User: What surface does this nanobody cover on its target, a cytidyltransferase-like domain-containing protein from Bacteria candidate phyla?

Target: MIFGSFDFLHAGHFHFFEFAKKQGDKLVVVIARDKNIEKIKGKKPFHSEADRKKMLAQIRFIDEVYLGDLKNVYKIIRTINPDIIALGYDQEVFVENLARYLKENNFKTKIVRAKPYKSNIYKSSKMKKYLERFI

Starting nanobody: QVQLQESGGGLVQPGGSLRLSCAASGRSIKDYSASWFRQAPGKEREFVAVAIAGTNFRFYADSVQGRFTVSRDDAKNTVYLQMNSLKPEDTAVYYCAIAGFDPSGKLSDYWGQGTQVTVSA

Predicted starting complex, target first:
Amino acid sequence: MIFGSFDFLHAGHFHFFEFAKKQGDKLVVVIARDKNIEKIKGKKPFHSEADRKKMLAQIRFIDEVYLGDLKNVYKIIRTINPDIIALGYDQEVFVENLARYLKENNFKTKIVRAKPYKSNIYKSSKMKKYLERFI
Amino acid sequence: QVQLQESGGGLVQPGGSLRLSCAASGRSIKDYSASWFRQAPGKEREFVAVAIAGTNFRFYADSVQGRFTVSRDDAKNTVYLQMNSLKPEDTAVYYCAIAGFDPSGKLSDYWGQGTQVTVSA
């Protein structure tokens, strides 16, 4: 399982999808909702959540795509019960809070961390702040 | 700074074809993903097509799948939208947009001014 906005895809996103797919048999993607992205960025995303879902569903590395919950980022974890959650290198605070949530709720889910894409120009911009507001 | 200029819009009959062009200036766009959006009167802007930077991967909205083709010529710093089998529902202002990381490492997006496409008998 991975989390993100995945708005206006680029090579760094594809590198992350490939990394996440290698962790298990099935890659599930959870996308941020339009309202939550707008709160973080102060503007609407380039693609609606419906379009982002459809676009990601056409990527061969991705087996399933879900819309995240508007209020509780952890709700989808209880629904899917993933074996592995992969997180980006810039999501350190979310890693700690997620690990606590998983332990407290008796999930066996393992957390793995992606390395940066081989360019210093790639960044997971504000998803970290978005997730932290719901923890 | 990147500036985008769309061209090739106009009036066409149902079933006709148009080719939109989006010429970029100020910087090479080869590392930016390129997308086409459209906005009809009284409607929200909607996604049409995207060409992902550094890949041959292309995505289309369901409403245009099989009729429209997005392409890019990085040597000409230009993005194209070939529109075939046009329908009245395709009437809109069409926008070119790019997104990616600037040389500074900042995630940035740039938009054109739009070109009108009208499909009418």

Reply: It covers a largely hydrophobic patch of the target, formed by loop residues Phe8, Leu9, Phe46, His47 and Ile59 and helical residues Phe14 and Met55, with lysines around it. Every structure and binding effect here is a computational call on a modelled interface, not a measurement. Nanobody numbering simply runs along the chain.

User: Each round alters the template, the best nanobody so far. Does p.Ser33Ile + p.Phe57Glu give it better affinity?

Reply: No, predicted affinity is far poorer. In the template, CDR1 Ser33 hydrogen-bonds to the target's Leu9 backbone, and CDR2 Phe57 lies against target Phe14 and Ile59. The variant has no reliable pose. Losing a hydroxyl or bringing an acid to a hydrophobic surface could each be responsible.

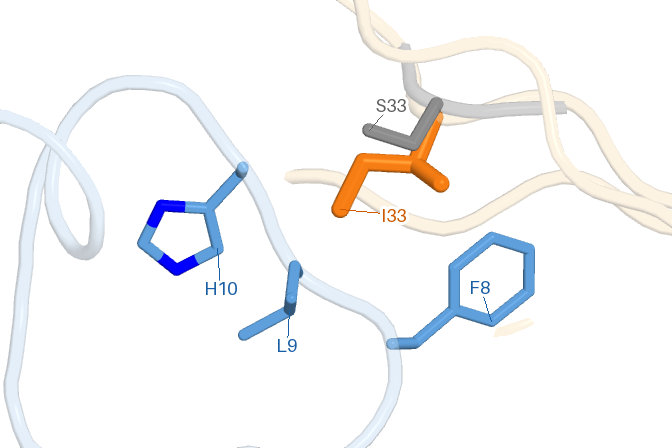
The p.Ser33Ile substitution, overlaid on the template's pose near target Phe8, Leu9 and His10, with the old side chain gray, the new orange and target residues blue. Each close-up shows one of several predicted models, with close polar atoms joined by dashes; some don't hold up in repeat predictions, and the text doesn't count them.

User: Tell me whether p.Ser35Lys + p.Val50Tyr leaves binding better or worse.

Reply: Worse, by prediction. The template's CDR1 Ser35 touches target Phe8, and its CDR2 Val50 touches target Met55. Both replacements are much larger and may crowd the interface, but the variant's placement is too uncertain to tell.

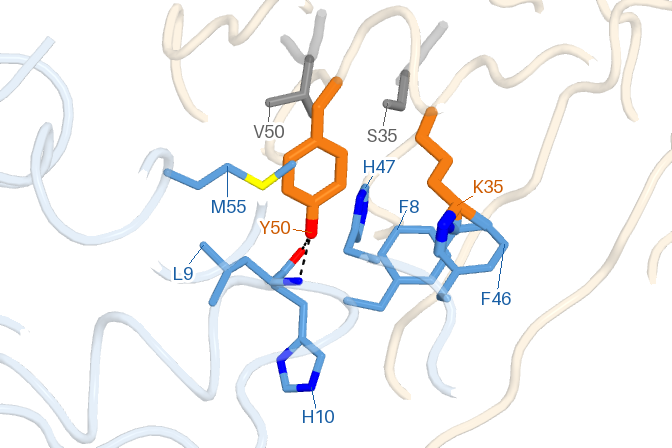
The p.Ser35Lys + p.Val50Tyr substitutions near target Phe8, Phe46, His47 and Met55.

User: Characterise the effect of p.Ser33Lys on binding.

Reply: Strongly unfavourable: modelled binding suffers badly, and no dependable pose emerges. A long, charged side chain probably cannot replace the short hydroxyl that reaches the target's Leu9 backbone.

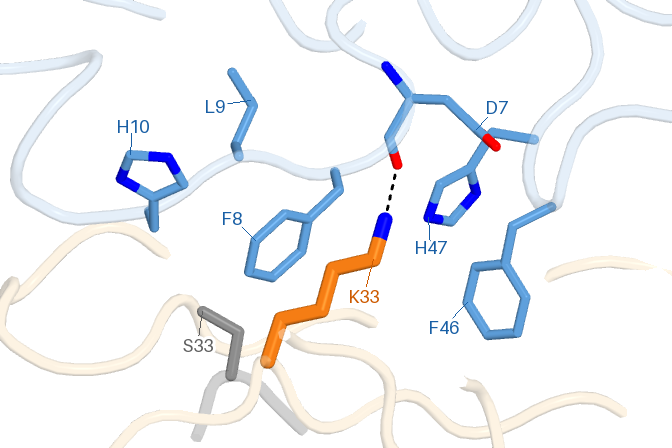
The p.Ser33Lys substitution near target Asp7, Phe8, Leu9 and His10.

User: Determine whether p.Ile52Val + p.Leu107Glu retains, exceeds or falls short of the template's binding.

Reply: It is predicted to exceed it. In CDR2, Val52 keeps isoleucine's contacts with target Leu9 and Phe14 and adds His10, while nearby Thr55 gains target Ala11. In CDR3, Leu107 has no lasting contact, whereas Glu107 rests on target Phe8 and forms a salt bridge with Lys41. A closer fit or the charge pair could explain the gain, and both substitutions enter the template.

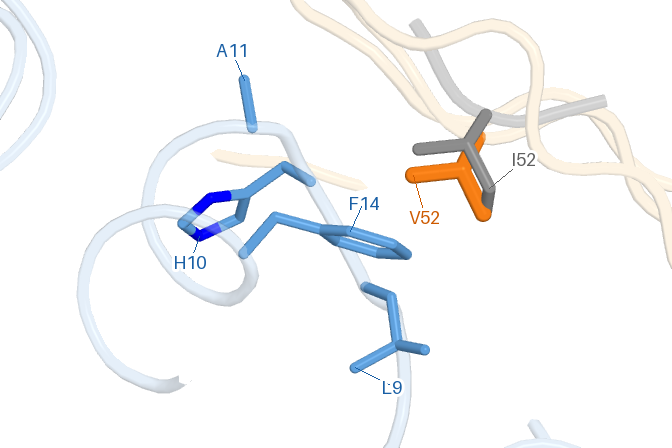
The p.Ile52Val substitution near target Leu9, His10, Ala11 and Phe14.

User: What does p.Phe57Met do to affinity?

Reply: It lowers predicted affinity. The template's Phe57 now meets target Phe14, Met55, Gln58 and Ile59, but methionine keeps only Phe14 and Ile59. The nanobody shifts, its Val50 leaving target Met55 and its Thr55 leaving Ala11. That rearrangement may matter more than the local loss.

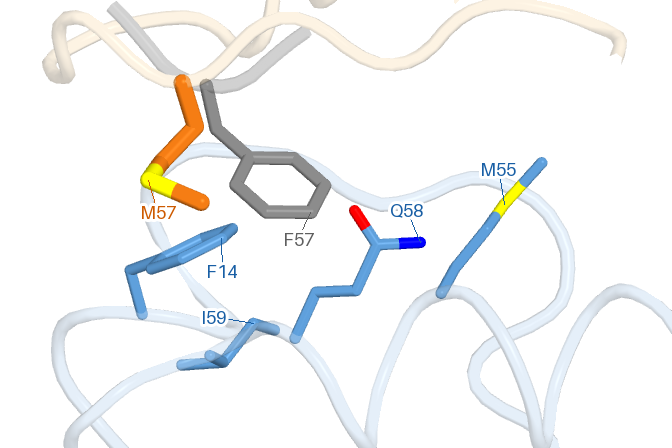
The p.Phe57Met substitution near target Phe14, Met55, Gln58 and Ile59.

User: Does p.Ser33Trp give better affinity than the template has?

Reply: No, computed affinity is poorer. Tryptophan presses against target Phe8, Leu9 and His47 but gives up serine's hydrogen bond to the Leu9 backbone. The nanobody moves, and its Val52 loses target Leu9 and His10, suggesting that the ring is too bulky here.

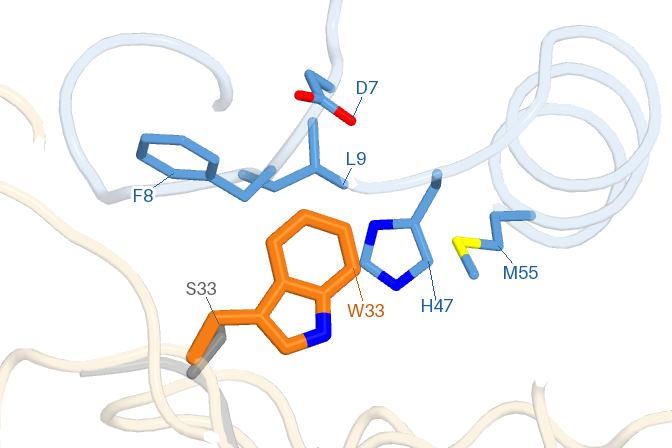
The p.Ser33Trp substitution near target Phe8, Leu9 and His47, with the template overlaid on the new pose.

User: Tell me whether p.Phe57Trp leaves binding better or worse.

Reply: Better, in the prediction, so Trp57 joins the template. It keeps target Phe14 and Ile59 while letting go of Met55 and Gln58. Elsewhere, nanobody Phe37 gains target His47, Phe47 gains Met55, and Phe59 trades Lys54 for Leu9. Methionine has the same partners as tryptophan, so the benefit may come from how the surrounding interface settles.

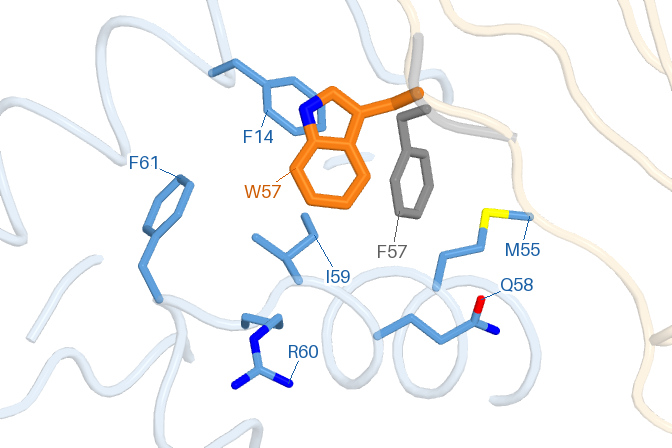
The p.Phe57Trp substitution near target Phe14, Met55, Gln58 and Ile59.

User: Characterise the effect of p.Ala53Ile.

Reply: Very unfavourable: predicted binding drops sharply. This CDR2 position keeps its backbone-to-backbone hydrogen bond with target Ala11, and isoleucine adds contacts with target His10 and Met127. However, nanobody Asp31 loses target Ile121, and Phe101 loses Lys123. The added bulk may disturb neighbouring loops, though the contacts hardly explain so large a drop.

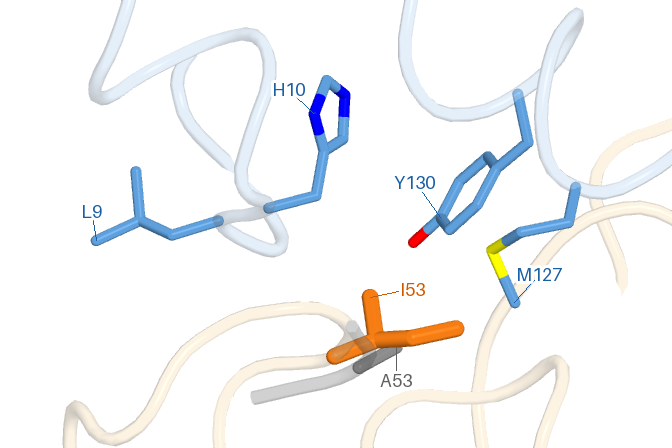
The p.Ala53Ile substitution near target Leu9, His10, Met127 and Tyr130, with the template overlaid on the new pose.

User: Determine whether p.Ser33Thr retains, exceeds or falls short of the template's binding.

Reply: It exceeds it in the model and is carried forward. Threonine preserves the hydrogen bond to the target's Leu9 backbone, and nanobody Ser35 gains one to target His47. Nanobody Glu107 also comes near the like-charged target Asp7, apparently at a tolerable cost. Unlike isoleucine, lysine or tryptophan, threonine keeps a short hydroxyl, and its methyl may help hold that group in place.

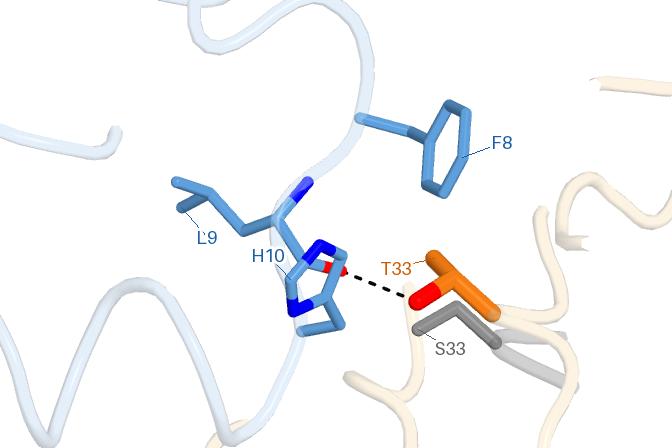
The p.Ser33Thr substitution near target Phe8, Leu9 and His10.

User: What does p.Phe59Glu do to affinity?

Reply: It greatly lowers expected affinity. CDR2 Phe59 spans target Phe14, Met55, Gln58 and Ile59, whereas glutamate only grazes Met55 and Gln58. The pose changes, and nanobody Val52 comes away from target Leu9 and His10. A carboxylate is probably a poor substitute for a ring on this mostly nonpolar surface.

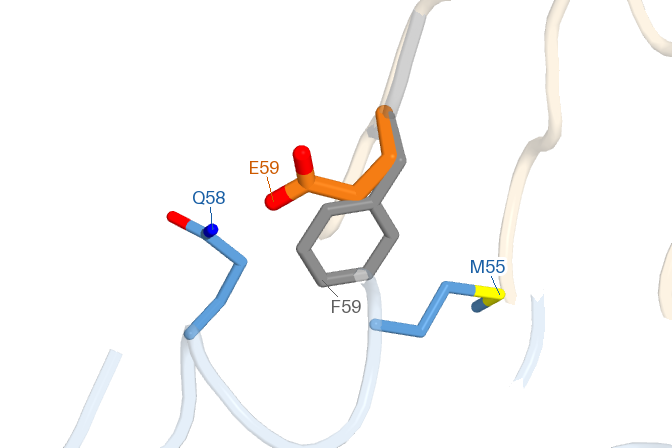
The p.Phe59Glu substitution near target Met55 and Gln58, with the template overlaid on the new pose.

User: Does p.Ala99Met + p.Pro103Met improve affinity?

Reply: No, predicted affinity is poorer. In CDR3, Met99 meets target Phe8 and Phe46 just as alanine does, and neither residue at 103 makes a persistent contact. The contacts leave the decline unexplained, although crowding at 99 or a looser loop without proline is possible.

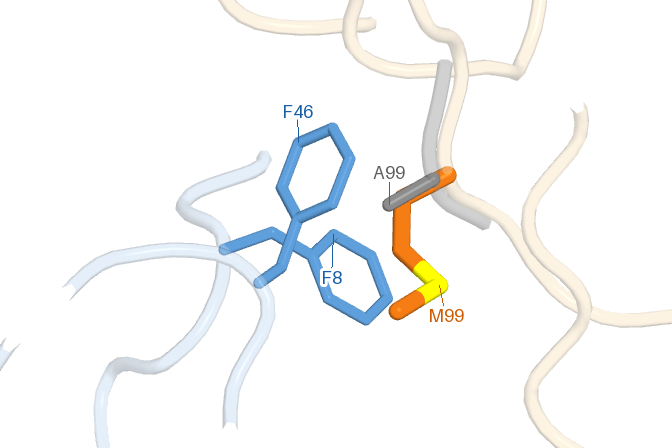
The p.Ala99Met substitution near target Phe8 and Phe46.

User: Tell me whether p.Trp57Leu + p.Ala97Ile leaves binding better or worse.

Reply: Far worse, as modelled. Leu57 keeps target Phe14 but swaps Ile59 for Ile135, while CDR3 position 97 moves from target Phe46 to Phe8. The nanobody repositions, and its Ser35 loses both target Phe46 and the hydrogen bond to His47. Either substitution could drive the displacement.

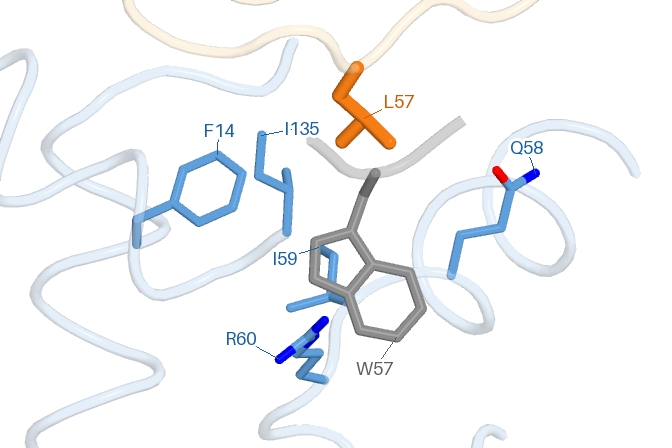
The p.Trp57Leu substitution near target Phe14, Ile59 and Ile135.

User: Characterise the effect of p.Ala97Thr.

Reply: Markedly unfavourable: computed binding suffers greatly. Nanobody Ala97 sits against target Phe46, which threonine only brushes. Glu107 no longer lies near target Asp7, but that brings no rescue. A branched side chain may fit poorly at 97, in keeping with the isoleucine variant, though the size of the loss is hard to explain.

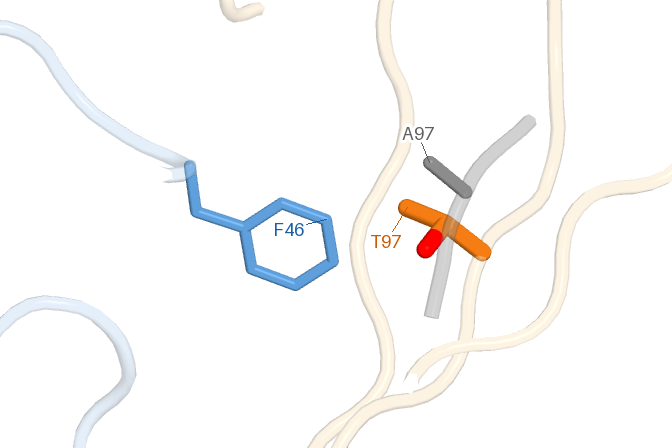
The p.Ala97Thr substitution beside target Phe46.

User: Determine whether p.Val52Leu retains, exceeds or falls short of the template's binding.

Reply: It is predicted to fall far short. Valine contacts target Leu9, His10 and Phe14, while leucine keeps only Phe14. The pose slips, and nanobody Ser35 loses its hydrogen bond to target His47. Valine and the original isoleucine both branch next to the backbone and both reach Leu9, so shape probably matters as well as hydrophobicity.

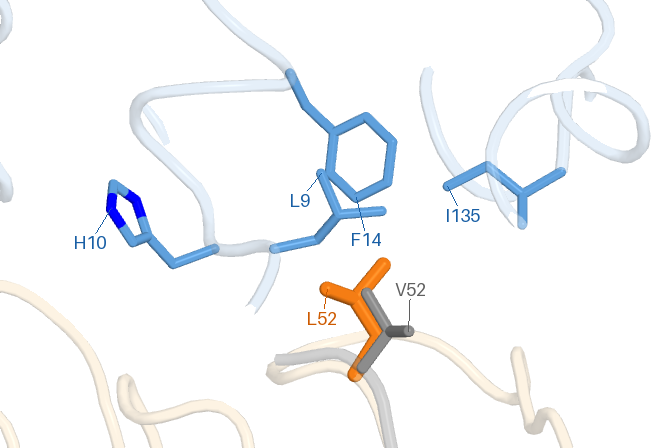
The p.Val52Leu substitution near target Leu9, His10 and Phe14, with the template overlaid on the new pose.

User: What does p.Trp57Lys do to affinity?

Reply: Nothing meaningful; predicted affinity holds about steady, and the template keeps Trp57. Lysine loses target Ile59 but stays against Phe14, perhaps through its hydrocarbon stem. A ring therefore seems dispensable here. Unlike the methionine and leucine variants, this one leaves the pose in place, which may be what counts.

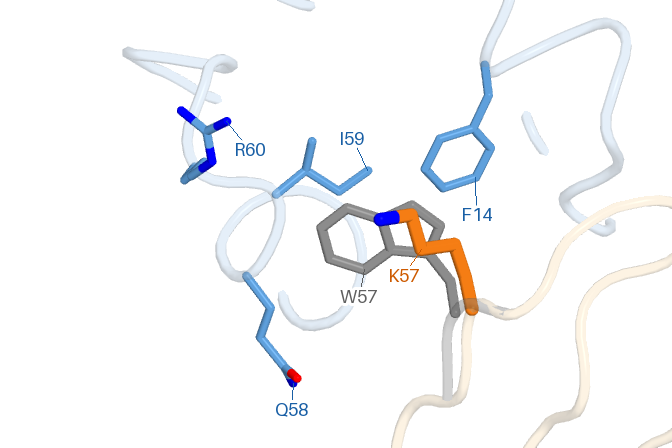
The p.Trp57Lys substitution near target Phe14, Gln58, Ile59 and Arg60.

User: Which design is best overall?

Reply: The one carrying p.Ser33Thr + p.Ile52Val + p.Phe57Trp + p.Leu107Glu. It is predicted to bind far better than the starting nanobody, with a confidently modelled interface.

Final nanobody: QVQLQESGGGLVQPGGSLRLSCAASGRSIKDYTASWFRQAPGKEREFVAVAVAGTNWRFYADSVQGRFTVSRDDAKNTVYLQMNSLKPEDTAVYYCAIAGFDPSGKESDYWGQGTQVTVSA

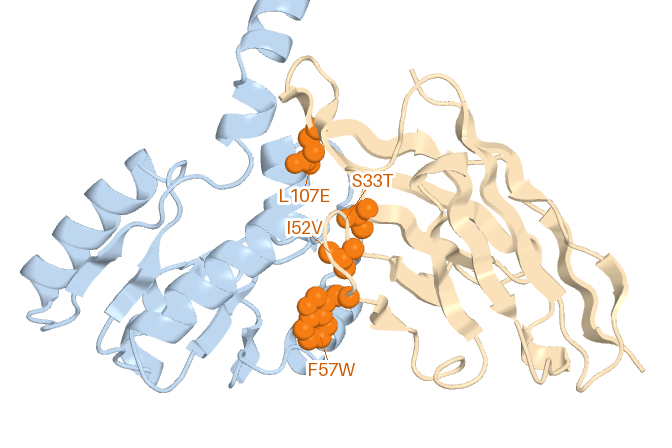
The whole final complex, with the target pale blue, the nanobody pale orange and side chains that differ from the start as orange spheres.

User: What does this target want from a binder?

Reply: The predictions favour a close fit to its hydrophobic patch. On the nanobody, that means a small hydroxyl at 33, preferably threonine, for the target's Leu9 backbone, valine at 52 against Leu9, His10 and Phe14, and phenylalanine at 59 over Phe14, Met55 and Ile59. At 57, tryptophan and lysine fare about equally beside target Phe14.

Alanine is favoured at 53, whose backbone bonds to target Ala11, and at 97, against target Phe46. The best design also keeps Ser35, Val50 and Ala99, each changed only in a paired substitution, and its framework Phe37, Phe47 and Trp111 cover the region around target Phe46 and His47. Its Glu107 and Asp109 pair with target Lys41 and Lys43, though neither is tested alone.

The predictions disfavour bulky residues at 33, 53 and 97, leucine at 52, methionine at 57 and an acid at 59. Extra contacts seem to be worth little when they push the nanobody out of position.